# Shaping a minibinder for a GreA/GreB family elongation factor

The target is a GreA/GreB family elongation factor from Flavobacteriaceae, possibly a single domain of it. Its binding site spans helices, strands and the loops between them.

Target sequence: MKYKNLLIEKKEHKKLLNLLDSAHYDNAPIFKRAIGTLKNELKTVKICNENDMPEDVVRFNSQVTIETPFEVTKTYQIVRPDERDLKRDKISILSPMALALFGYSTGDEIEWQFPSGLSKFKIKQVQKLKHTTSIHKQIVS

Starting binder, 63 residues in three helices: MTEELIKFLEELARTATSPRVRFLIKALAKYLKNGGKENRPFAGELEDQAEIFLEIYEKAKKQ

Predicted complex (target, then binder):
């Protein structure tokens, strides 16, 4: 990992925990277990103030480019659950991929060993989107 | 086609070293095996994730 710990901004840490707590687990035993594992990891992360957050850490609204071992490169924006829109490459923070990526950084690898030997997802780029949506672009451009 | 994706996800989950990743992929695989009945609160998130992995799987097949 590029940084020694998973890094999460203080307000985003609270927001993520609230989202995980409000999720209804009762009808999804295996997903409940996955969420429980994440909640345990969130107890040991390094909590940072906004000014101390590196720009290349996966956060809310991050645009993340991942490389798979299958020569597939994907770029997604991690958004709130109500902003989910796969057609525009927006995945919910509660999706399995977003939960797996959250708090990791550019250059980090999420390792899975496949018998074929192709089992790594690499974070190629993280960009925090700081501007308004492209909807306002037609007024400016 | 769905059965092939499920097998791919189950293998991916078996070899994952991260507990977070392992359980999330297992949850997705089980969701698909049950025809999407099990996890109504996260149905949209799981369907999105399934579509993403289907694309990855299809490209992996061509290699």
């Amino acid at each position: 990992m590029k940084y020694k710990n998973l890094l999460i901004e203080k307000k985003e840490h609270k927001k993520l925990l609230n989202l995980l707590d409000s999720a209804h687990y009762d009808n999804a035993p295996i997903f409940k277990r996955a969420i429980g594992t994440l909640k345990n990891e969130l107890k040991t992360v390094k909590i940072c103030n906004e000014n101390d957050m590196p720009e290349d850490v996966v956060r809310f609204n991050s645009q993340v480019t991942i490389e798979t071992p299958f020569e597939v490169t994907k770029t997604y924006q991690i958004v709130r659950p109500d902003e989910r829109d796969l057609k525009r490459d927006k995945i919910s923070i509660l999706s399995p991929m977003a939960l797996a990526l959250f708090g990791y950084s550019t250059g980090d690898e999420i390792e899975w060993q496949f018998p074929s030997g192709l089992s790594k997802f690499k974070i190629k780029q993280v960009q925090k989107l700081k501007h308004t949506t492209s909807i306002h672009k037609q007024i400016v451009s | 086609m769905t059965e092939e994706l499920i097998k791919f996800l189950e293998e991916l989950a078996r070899t994952a070293t991260s507990p977070r990743v392992r359980f999330l992929i297992k949850a997705l695989a089980k969701y698909l095996k049950n025809g999407g009945k099990e996890n109504r609160p996260f149905a949209g998130e799981l369907e999105d994730q399934a579509e993403i992995f289907l694309e990855i799987y299809e490209k992996a097949k061509k290699q």

All structures and binding outcomes here come from computer prediction, and none from laboratory measurement. Each step changes the current lead, the best binder so far, and is judged against it.

## Helix 3 and the binder's loops

Problem 1. Suppose p.Gln49Asp were introduced into the binder. What would happen to its binding?

Solution. It would likely improve, and this becomes the current lead. Like glutamine, aspartate lies against the target's Pro96 and Met97 and hydrogen-bonds to the Met97 backbone. It also bonds to target Ser95, suggesting that a short hydrogen-bond acceptor fits here.

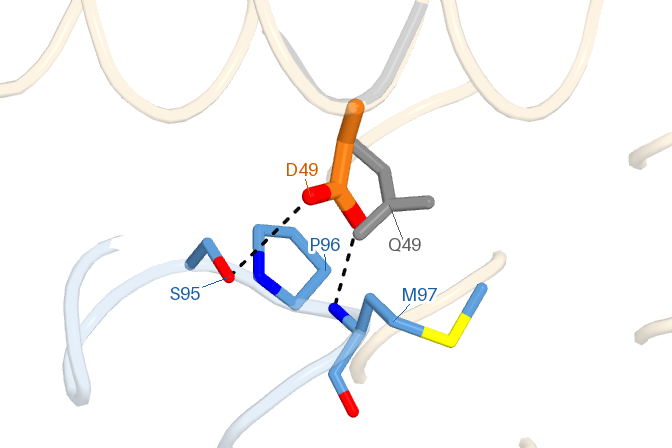
Position 49 in p.Gln49Asp beside Ser95, Pro96 and Met97, with the old side chain gray, the new one orange and target residues blue. In every panel, a dashed line is a polar contact in that particular model; the description keeps to bonds found in a majority of the models.

Problem 2. Make a call on p.Glu11Arg + p.Asp49Asn + p.Glu51Asn: keep, cut or indifferent?

Solution. Cut; predicted binding worsens. Binder Asn49 preserves aspartate's hydrogen bonds, Asn51 draws back from target Leu86, and Arg11 loses an already faint contact. Each change removes a negative charge, which may matter, but the contacts give no clear explanation.

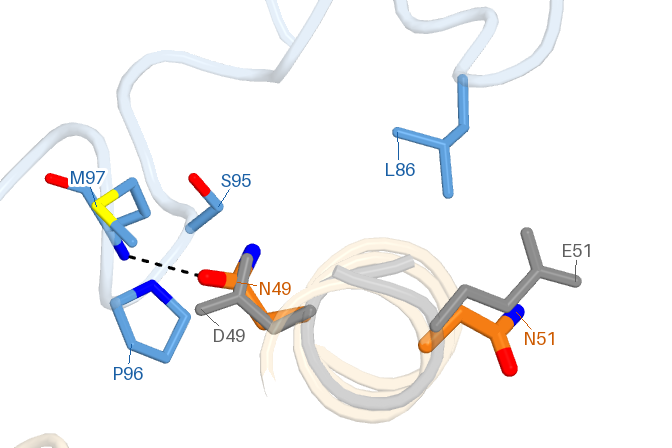
p.Asp49Asn + p.Glu51Asn with target Leu86, Ser95, Pro96 and Met97.

Problem 3. How should p.Asn39Phe + p.Gly44Asp + p.Leu46Phe rank against the current lead?

Solution. Above it in predicted binding, so all three carry forward. Binder Phe39 reaches target Ala28, where asparagine had no stable contact. Asp44 forms a salt bridge with target Arg84, and Phe46 adds target Phe31 to leucine's contact with Pro96. Added nonpolar burial and charge pairing could both contribute.

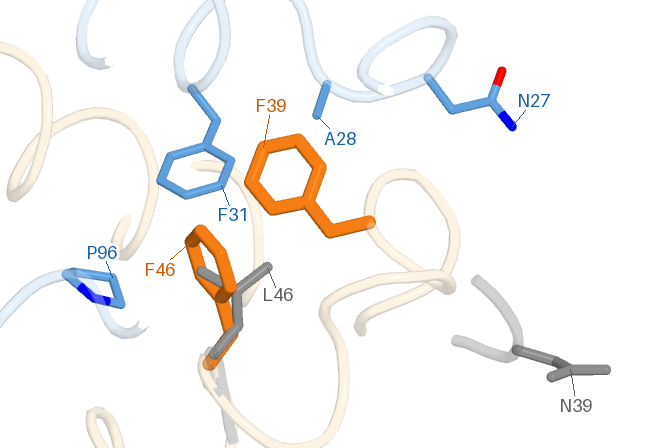
p.Leu46Phe + p.Asn39Phe with target Asn27, Ala28, Phe31 and Pro96.

Problem 4. Consider p.Ser18Arg + p.Phe53Trp. Does it raise, lower or preserve binding?

Solution. It raises predicted binding, and both changes join the current lead. Binder Ser18 only grazed target Tyr104, whereas the longer arginine hydrogen-bonds to it and to the target's Glu109 backbone. The larger ring of Trp53 retains target Met97 and reaches Phe121. Either change may supply the gain.

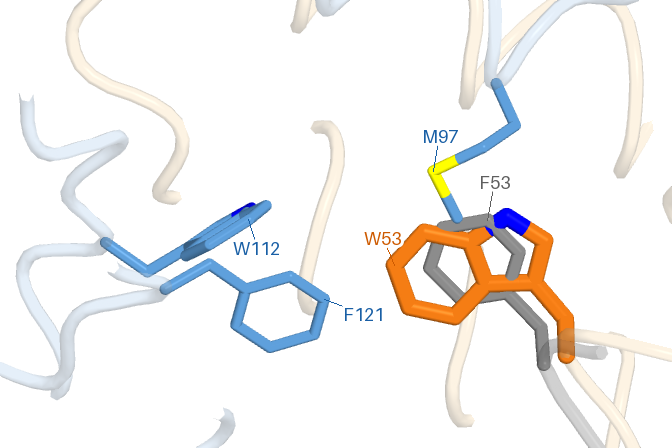
p.Phe53Trp with target Met97, Trp112 and Phe121.

## The end of helix 3

Problem 5. What would happen to binding with p.Val21Ala + p.Ala60Asp?

Solution. It would probably weaken, so the current lead stays. Shortening binder Val21 keeps contact with target Trp112 but loses Ile110. Asp60 gains target Phe114 and a hydrogen bond to Ser116, yet puts a charge against aromatic rings, including Phe70. Lost packing or a poorly solvated carboxylate could be responsible.

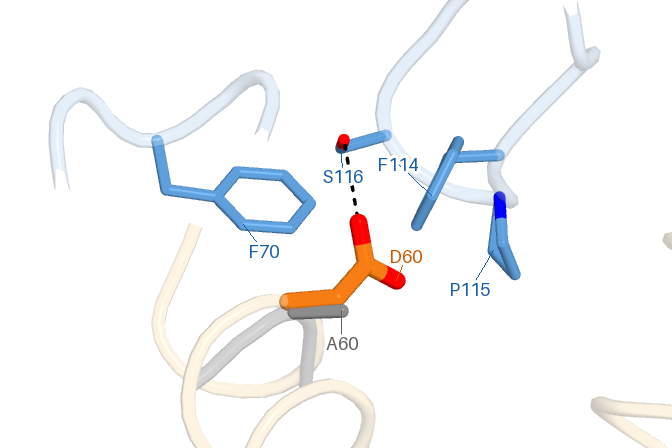
p.Ala60Asp with target Phe70, Phe114, Pro115 and Ser116.

Problem 6. Keep, cut or indifferent: p.Lys59Glu + p.Ala60Asp?

Solution. Cut; modelled binding falls. Binder Glu59 touches target Phe70 and Val72 as lysine did, while Asp60 repeats its contacts from step 5. Both steps also cost binder Thr15 its backbone-to-backbone bond with target Gln113. Suspicion falls on the shared aspartate, though it is never tested alone.

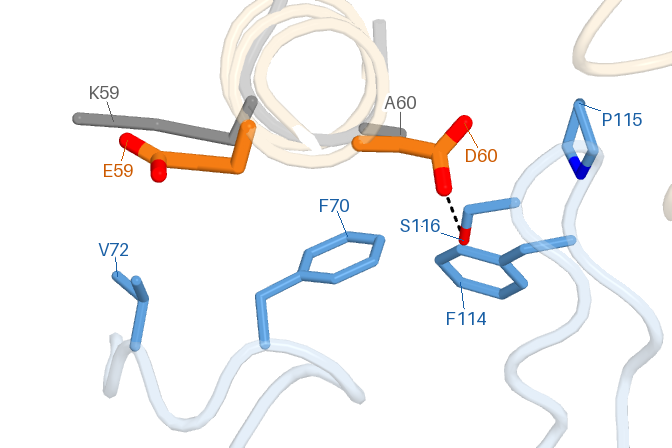
p.Lys59Glu + p.Ala60Asp with target Phe70, Val72, Phe114 and Ser116.

## Helix 2 and its flanking loops

Problem 7. Where should p.Leu24His + p.Glu38Ala rank relative to the current lead?

Solution. Far below it in predicted binding; neither change is kept. Binder Leu24 sits among the target's nonpolar Phe31, Ala34, Pro96, Leu99 and Ala100. Histidine loses Phe31 and Ala100 and brings polar nitrogens into this pocket, a likely penalty. Ala38 also loosens the contact with target Asn27.

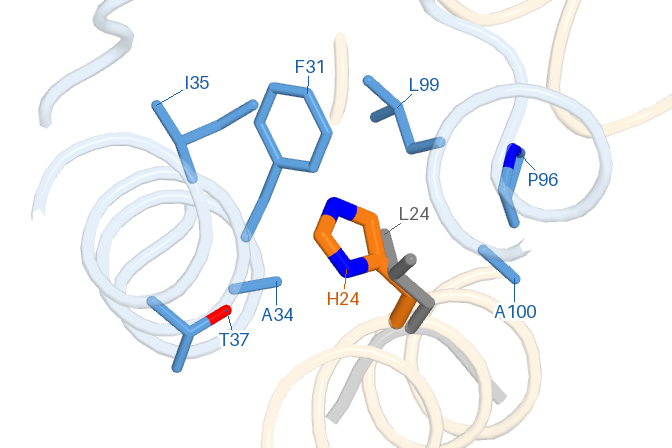
p.Leu24His with target Phe31, Ala34, Pro96, Leu99 and Ala100.

Problem 8. Does p.Leu24Ser + p.Glu38Asp raise, lower or preserve binding?

Solution. It is predicted to lower it, and is dropped. Binder Asp38 maintains glutamate's contact with target Asn27, but Ser24 reaches only target Pro96. A small polar side chain probably leaves the pocket underfilled.

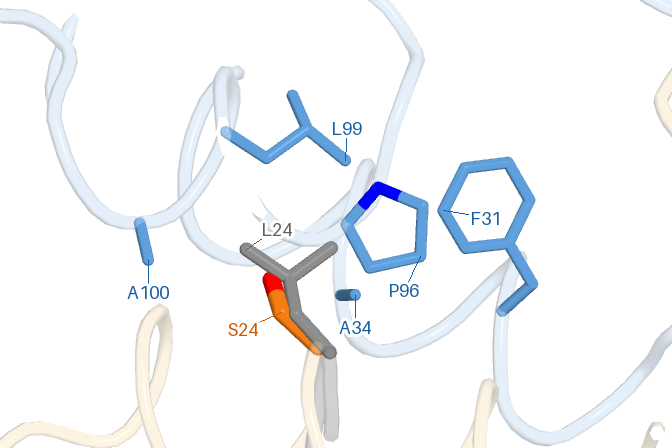
p.Leu24Ser with target Phe31, Ala34, Pro96, Leu99 and Ala100.

Problem 9. Suppose the binder carried p.Arg18Met + p.Ala27Gly. How would binding respond?

Solution. It would likely weaken greatly, so the current lead holds. Binder Met18 rests against target Tyr104 and Ile110 but lacks arginine's hydrogen bonds. Gly27 gives up the methyl group that met target Ile30 and Phe31, and glycine tends to destabilize helices. Both losses plausibly matter.

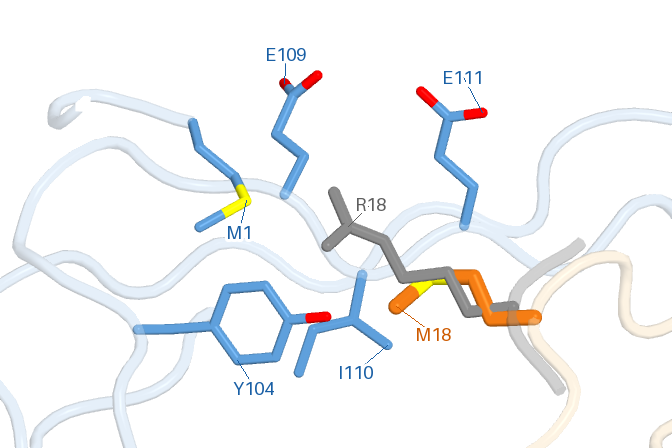
p.Arg18Met with target Tyr104, Glu109, Ile110 and Glu111.

Problem 10. What is the call on p.Leu24Glu + p.Lys30Arg: keep, cut or indifferent?

Solution. Cut; predicted binding drops sharply. Binder Arg30 touches target Ile30 just as lysine did. Glu24 retains only Pro96 and Leu99 of the target's pocket, and placing a charge among nonpolar side chains is the likelier cost.

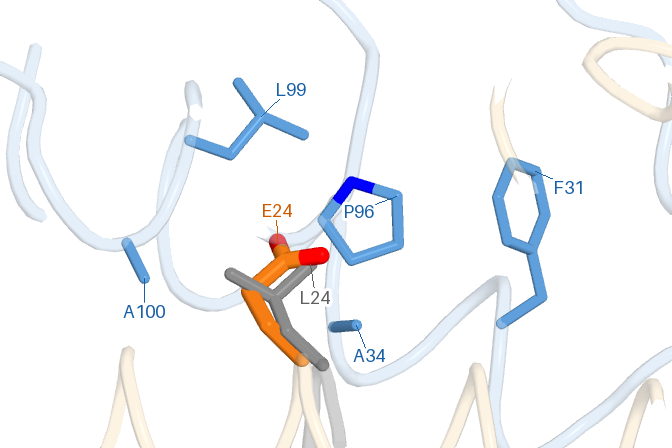
p.Leu24Glu with target Phe31, Ala34, Pro96, Leu99 and Ala100.

## Charged positions across the interface

Problem 11. How should p.Glu38Lys + p.Asp48His + p.Asp49Gly rank against the current lead?

Solution. Far below it in computed binding, and it is discarded. Binder His48 gains target Tyr76 but forfeits the salt bridge to Arg84. Gly49 loses target Pro96 and Met97, including the backbone hydrogen bond, and Lys38 leaves target Asn27. With so much removed together, no single cause stands out.

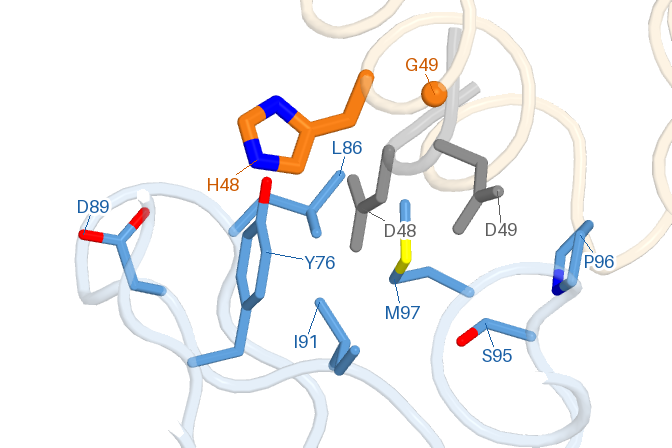
p.Asp48His + p.Asp49Gly with target Tyr76, Leu86, Pro96 and Met97.

Problem 12. Consider p.Arg18Asp + p.Leu24Gly. Is binding raised, lowered or preserved?

Solution. It is lowered steeply in the prediction, leaving the current lead in place. Binder Asp18 still hydrogen-bonds to target Tyr104, but loses the Glu109 backbone and sits near the like-charged Glu41. Gly24 all but vacates the target's nonpolar pocket. Repulsion and a cavity probably combine.

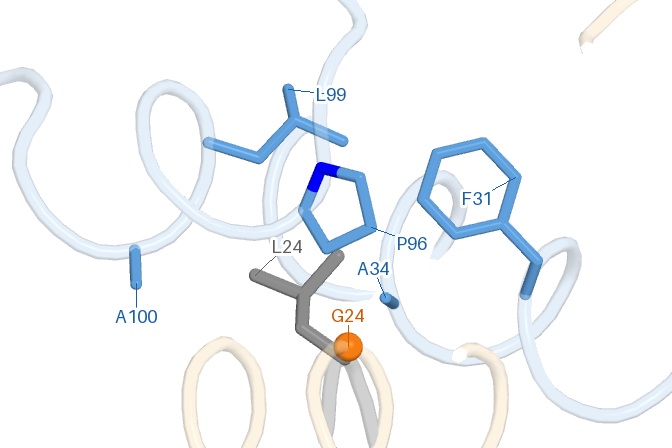
p.Leu24Gly with target Phe31, Ala34, Pro96, Leu99 and Ala100.

Problem 13. If p.Asp49Met + p.Lys59Leu were introduced, what would binding do?

Solution. It would probably weaken greatly, so neither change stays. Binder Leu59 preserves contact with target Phe70 and Val72. Met49 spreads to target Ile91 and Ser95 but gives up the hydrogen bond to the Met97 backbone. Extra packing seems a poor substitute for that polar partner.

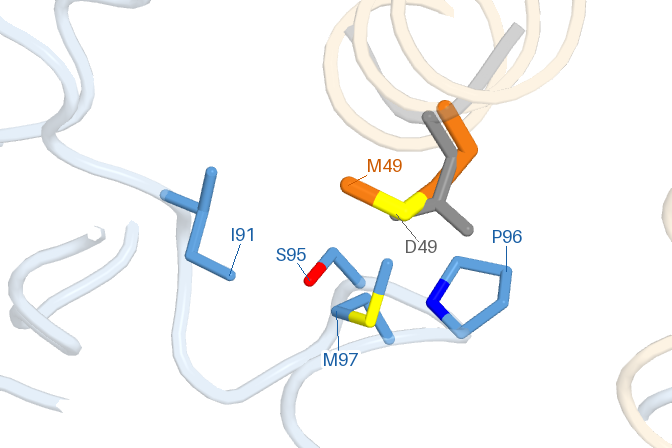
p.Asp49Met with target Ile91, Ser95, Pro96 and Met97.

Problem 14. Make a call on p.Leu12Ala + p.Arg20Met: keep, cut or indifferent?

Solution. Cut; expected binding is much worse. Binder Arg20 forms a salt bridge with target Glu41 and hydrogen-bonds to the backbone of Leu99 and Phe102; methionine offers only packing. Ala12 loses target Phe114. Binder Arg18 takes over the Glu41 bridge, apparently without making up the difference.

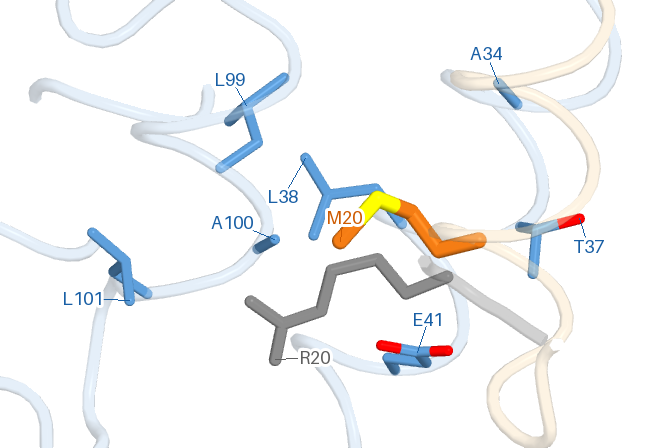
p.Arg20Met with target Leu38, Glu41, Leu99 and Ala100.

Problem 15. Where does p.Phe8Leu + p.Glu55Gln + p.Lys59His rank beside the current lead?

Solution. Below it in predicted binding, and it is set aside. Binder Gln55 reduces the salt bridge with target Lys74 to a hydrogen bond, and Leu8 loses a faint touch on target Phe70. His59 gains a bond to the Phe70 backbone, but the lost charge pair may count for more.

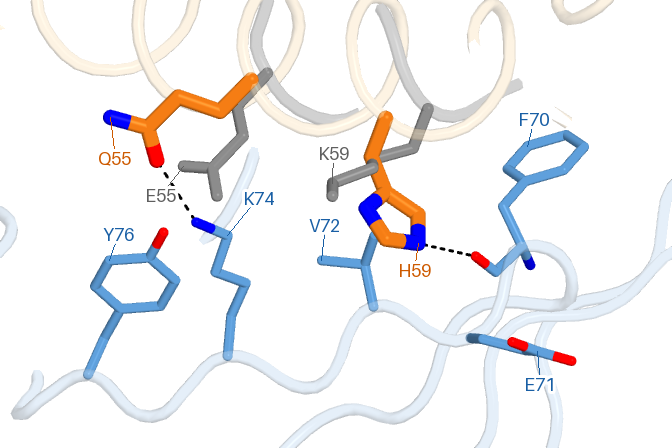
p.Lys59His + p.Glu55Gln with target Phe70, Val72 and Lys74.

## Along the helix faces and edges

Problem 16. Does p.Ile25Met + p.Lys59Glu raise, lower or preserve binding?

Solution. It raises modelled binding and becomes the current lead. Binder Glu59 keeps target Phe70 and Val72 and now forms a salt bridge with Lys74, absent in step 6. Met25 eases away from target Trp112 while binder Trp53 gains contact with it. The bridge or this repacking could explain the gain.

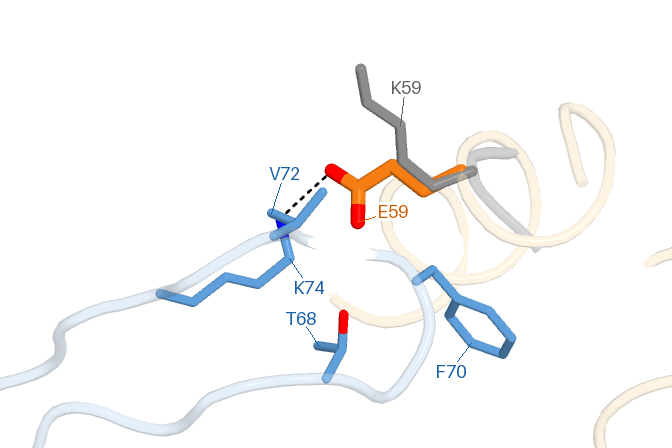
p.Lys59Glu with target Thr68, Phe70, Val72 and Lys74.

Problem 17. Suppose p.Glu11Asp were introduced. What would happen to binding?

Solution. Probably little change at all, so the current lead stands. Neither side chain at binder position 11 holds a lasting contact with the target, and the charge is unchanged.

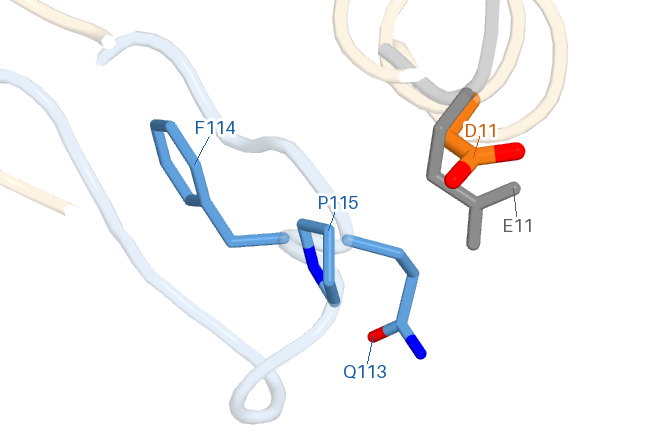
p.Glu11Asp with target Gln113, Phe114 and Pro115.

Problem 18. Keep, cut or indifferent: p.Pro19Asn + p.Glu38Thr + p.Phe46Ile?

Solution. Cut; predicted binding is far weaker. Binder positions 19 and 38 had only marginal contacts, and Ile46 still meets target Phe31 and Pro96. However, binder Leu24 loses target Phe31, hinting at looser packing without the ring. The contacts do not fully explain so large a fall.

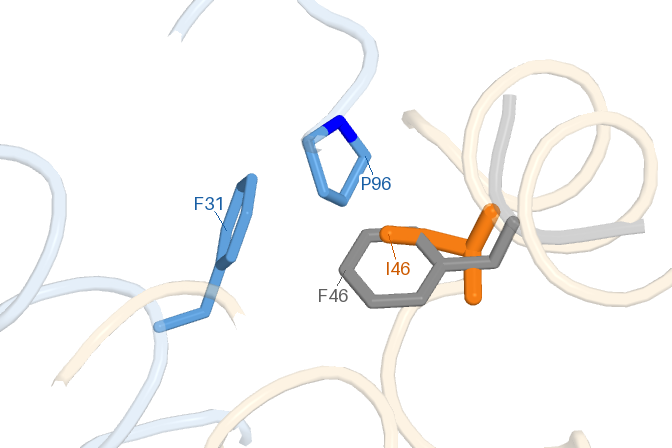
p.Phe46Ile with target Phe31 and Pro96.

## The whole interface

The best design overall comes from step 16 and carries p.Ser18Arg + p.Ile25Met + p.Asn39Phe + p.Gly44Asp + p.Leu46Phe + p.Gln49Asp + p.Phe53Trp + p.Lys59Glu. It is predicted to bind far better than the starting binder, with a confidently modelled interface.

Final sequence: MTEELIKFLEELARTATRPRVRFLMKALAKYLKNGGKEFRPFADEFEDDAEIWLEIYEEAKKQ

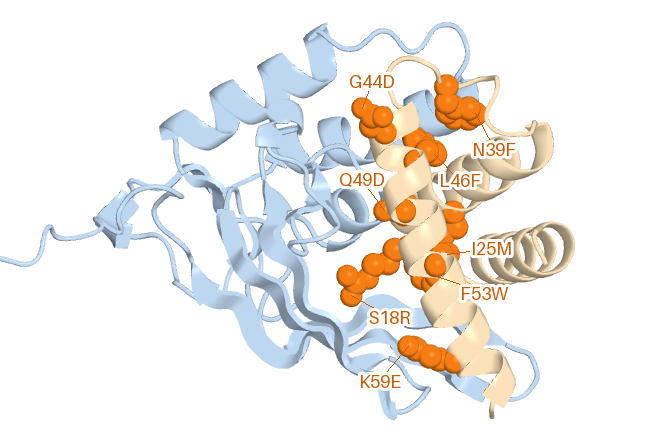
The final complex, with the target pale blue, the binder pale orange and side chains that differ from the start as orange spheres.

Most changes come in groups, so preferences at single positions are largely inferred. The predictions favor a well-filled nonpolar center: binder Leu24 in the pocket formed by target Phe31, Ala34, Pro96, Leu99 and Ala100, with Ala27, Phe39 and Phe46 around target Phe31. Binder Leu12, Val21 and Trp53 cover a second nonpolar patch around target Trp112.

Around these patches, the predictions favor matched polar partners. Binder Arg18 and Arg20 donate hydrogen bonds to the target's backbone, and Arg20 pairs with its Glu41. On helix 3, Asp49 meets the target's Met97 backbone, Asp44 and Asp48 pair with its Arg84, and Glu55 and Glu59 pair with its Lys74.

They disfavor polar or tiny residues at binder position 24, methionine in place of either arginine or Asp49, and removal of helix 3's acidic charges. Acid is not welcome everywhere, however: aspartate at binder position 18, near target Glu41, or at 60, against the target's aromatic rings, appears only in designs predicted to bind more weakly.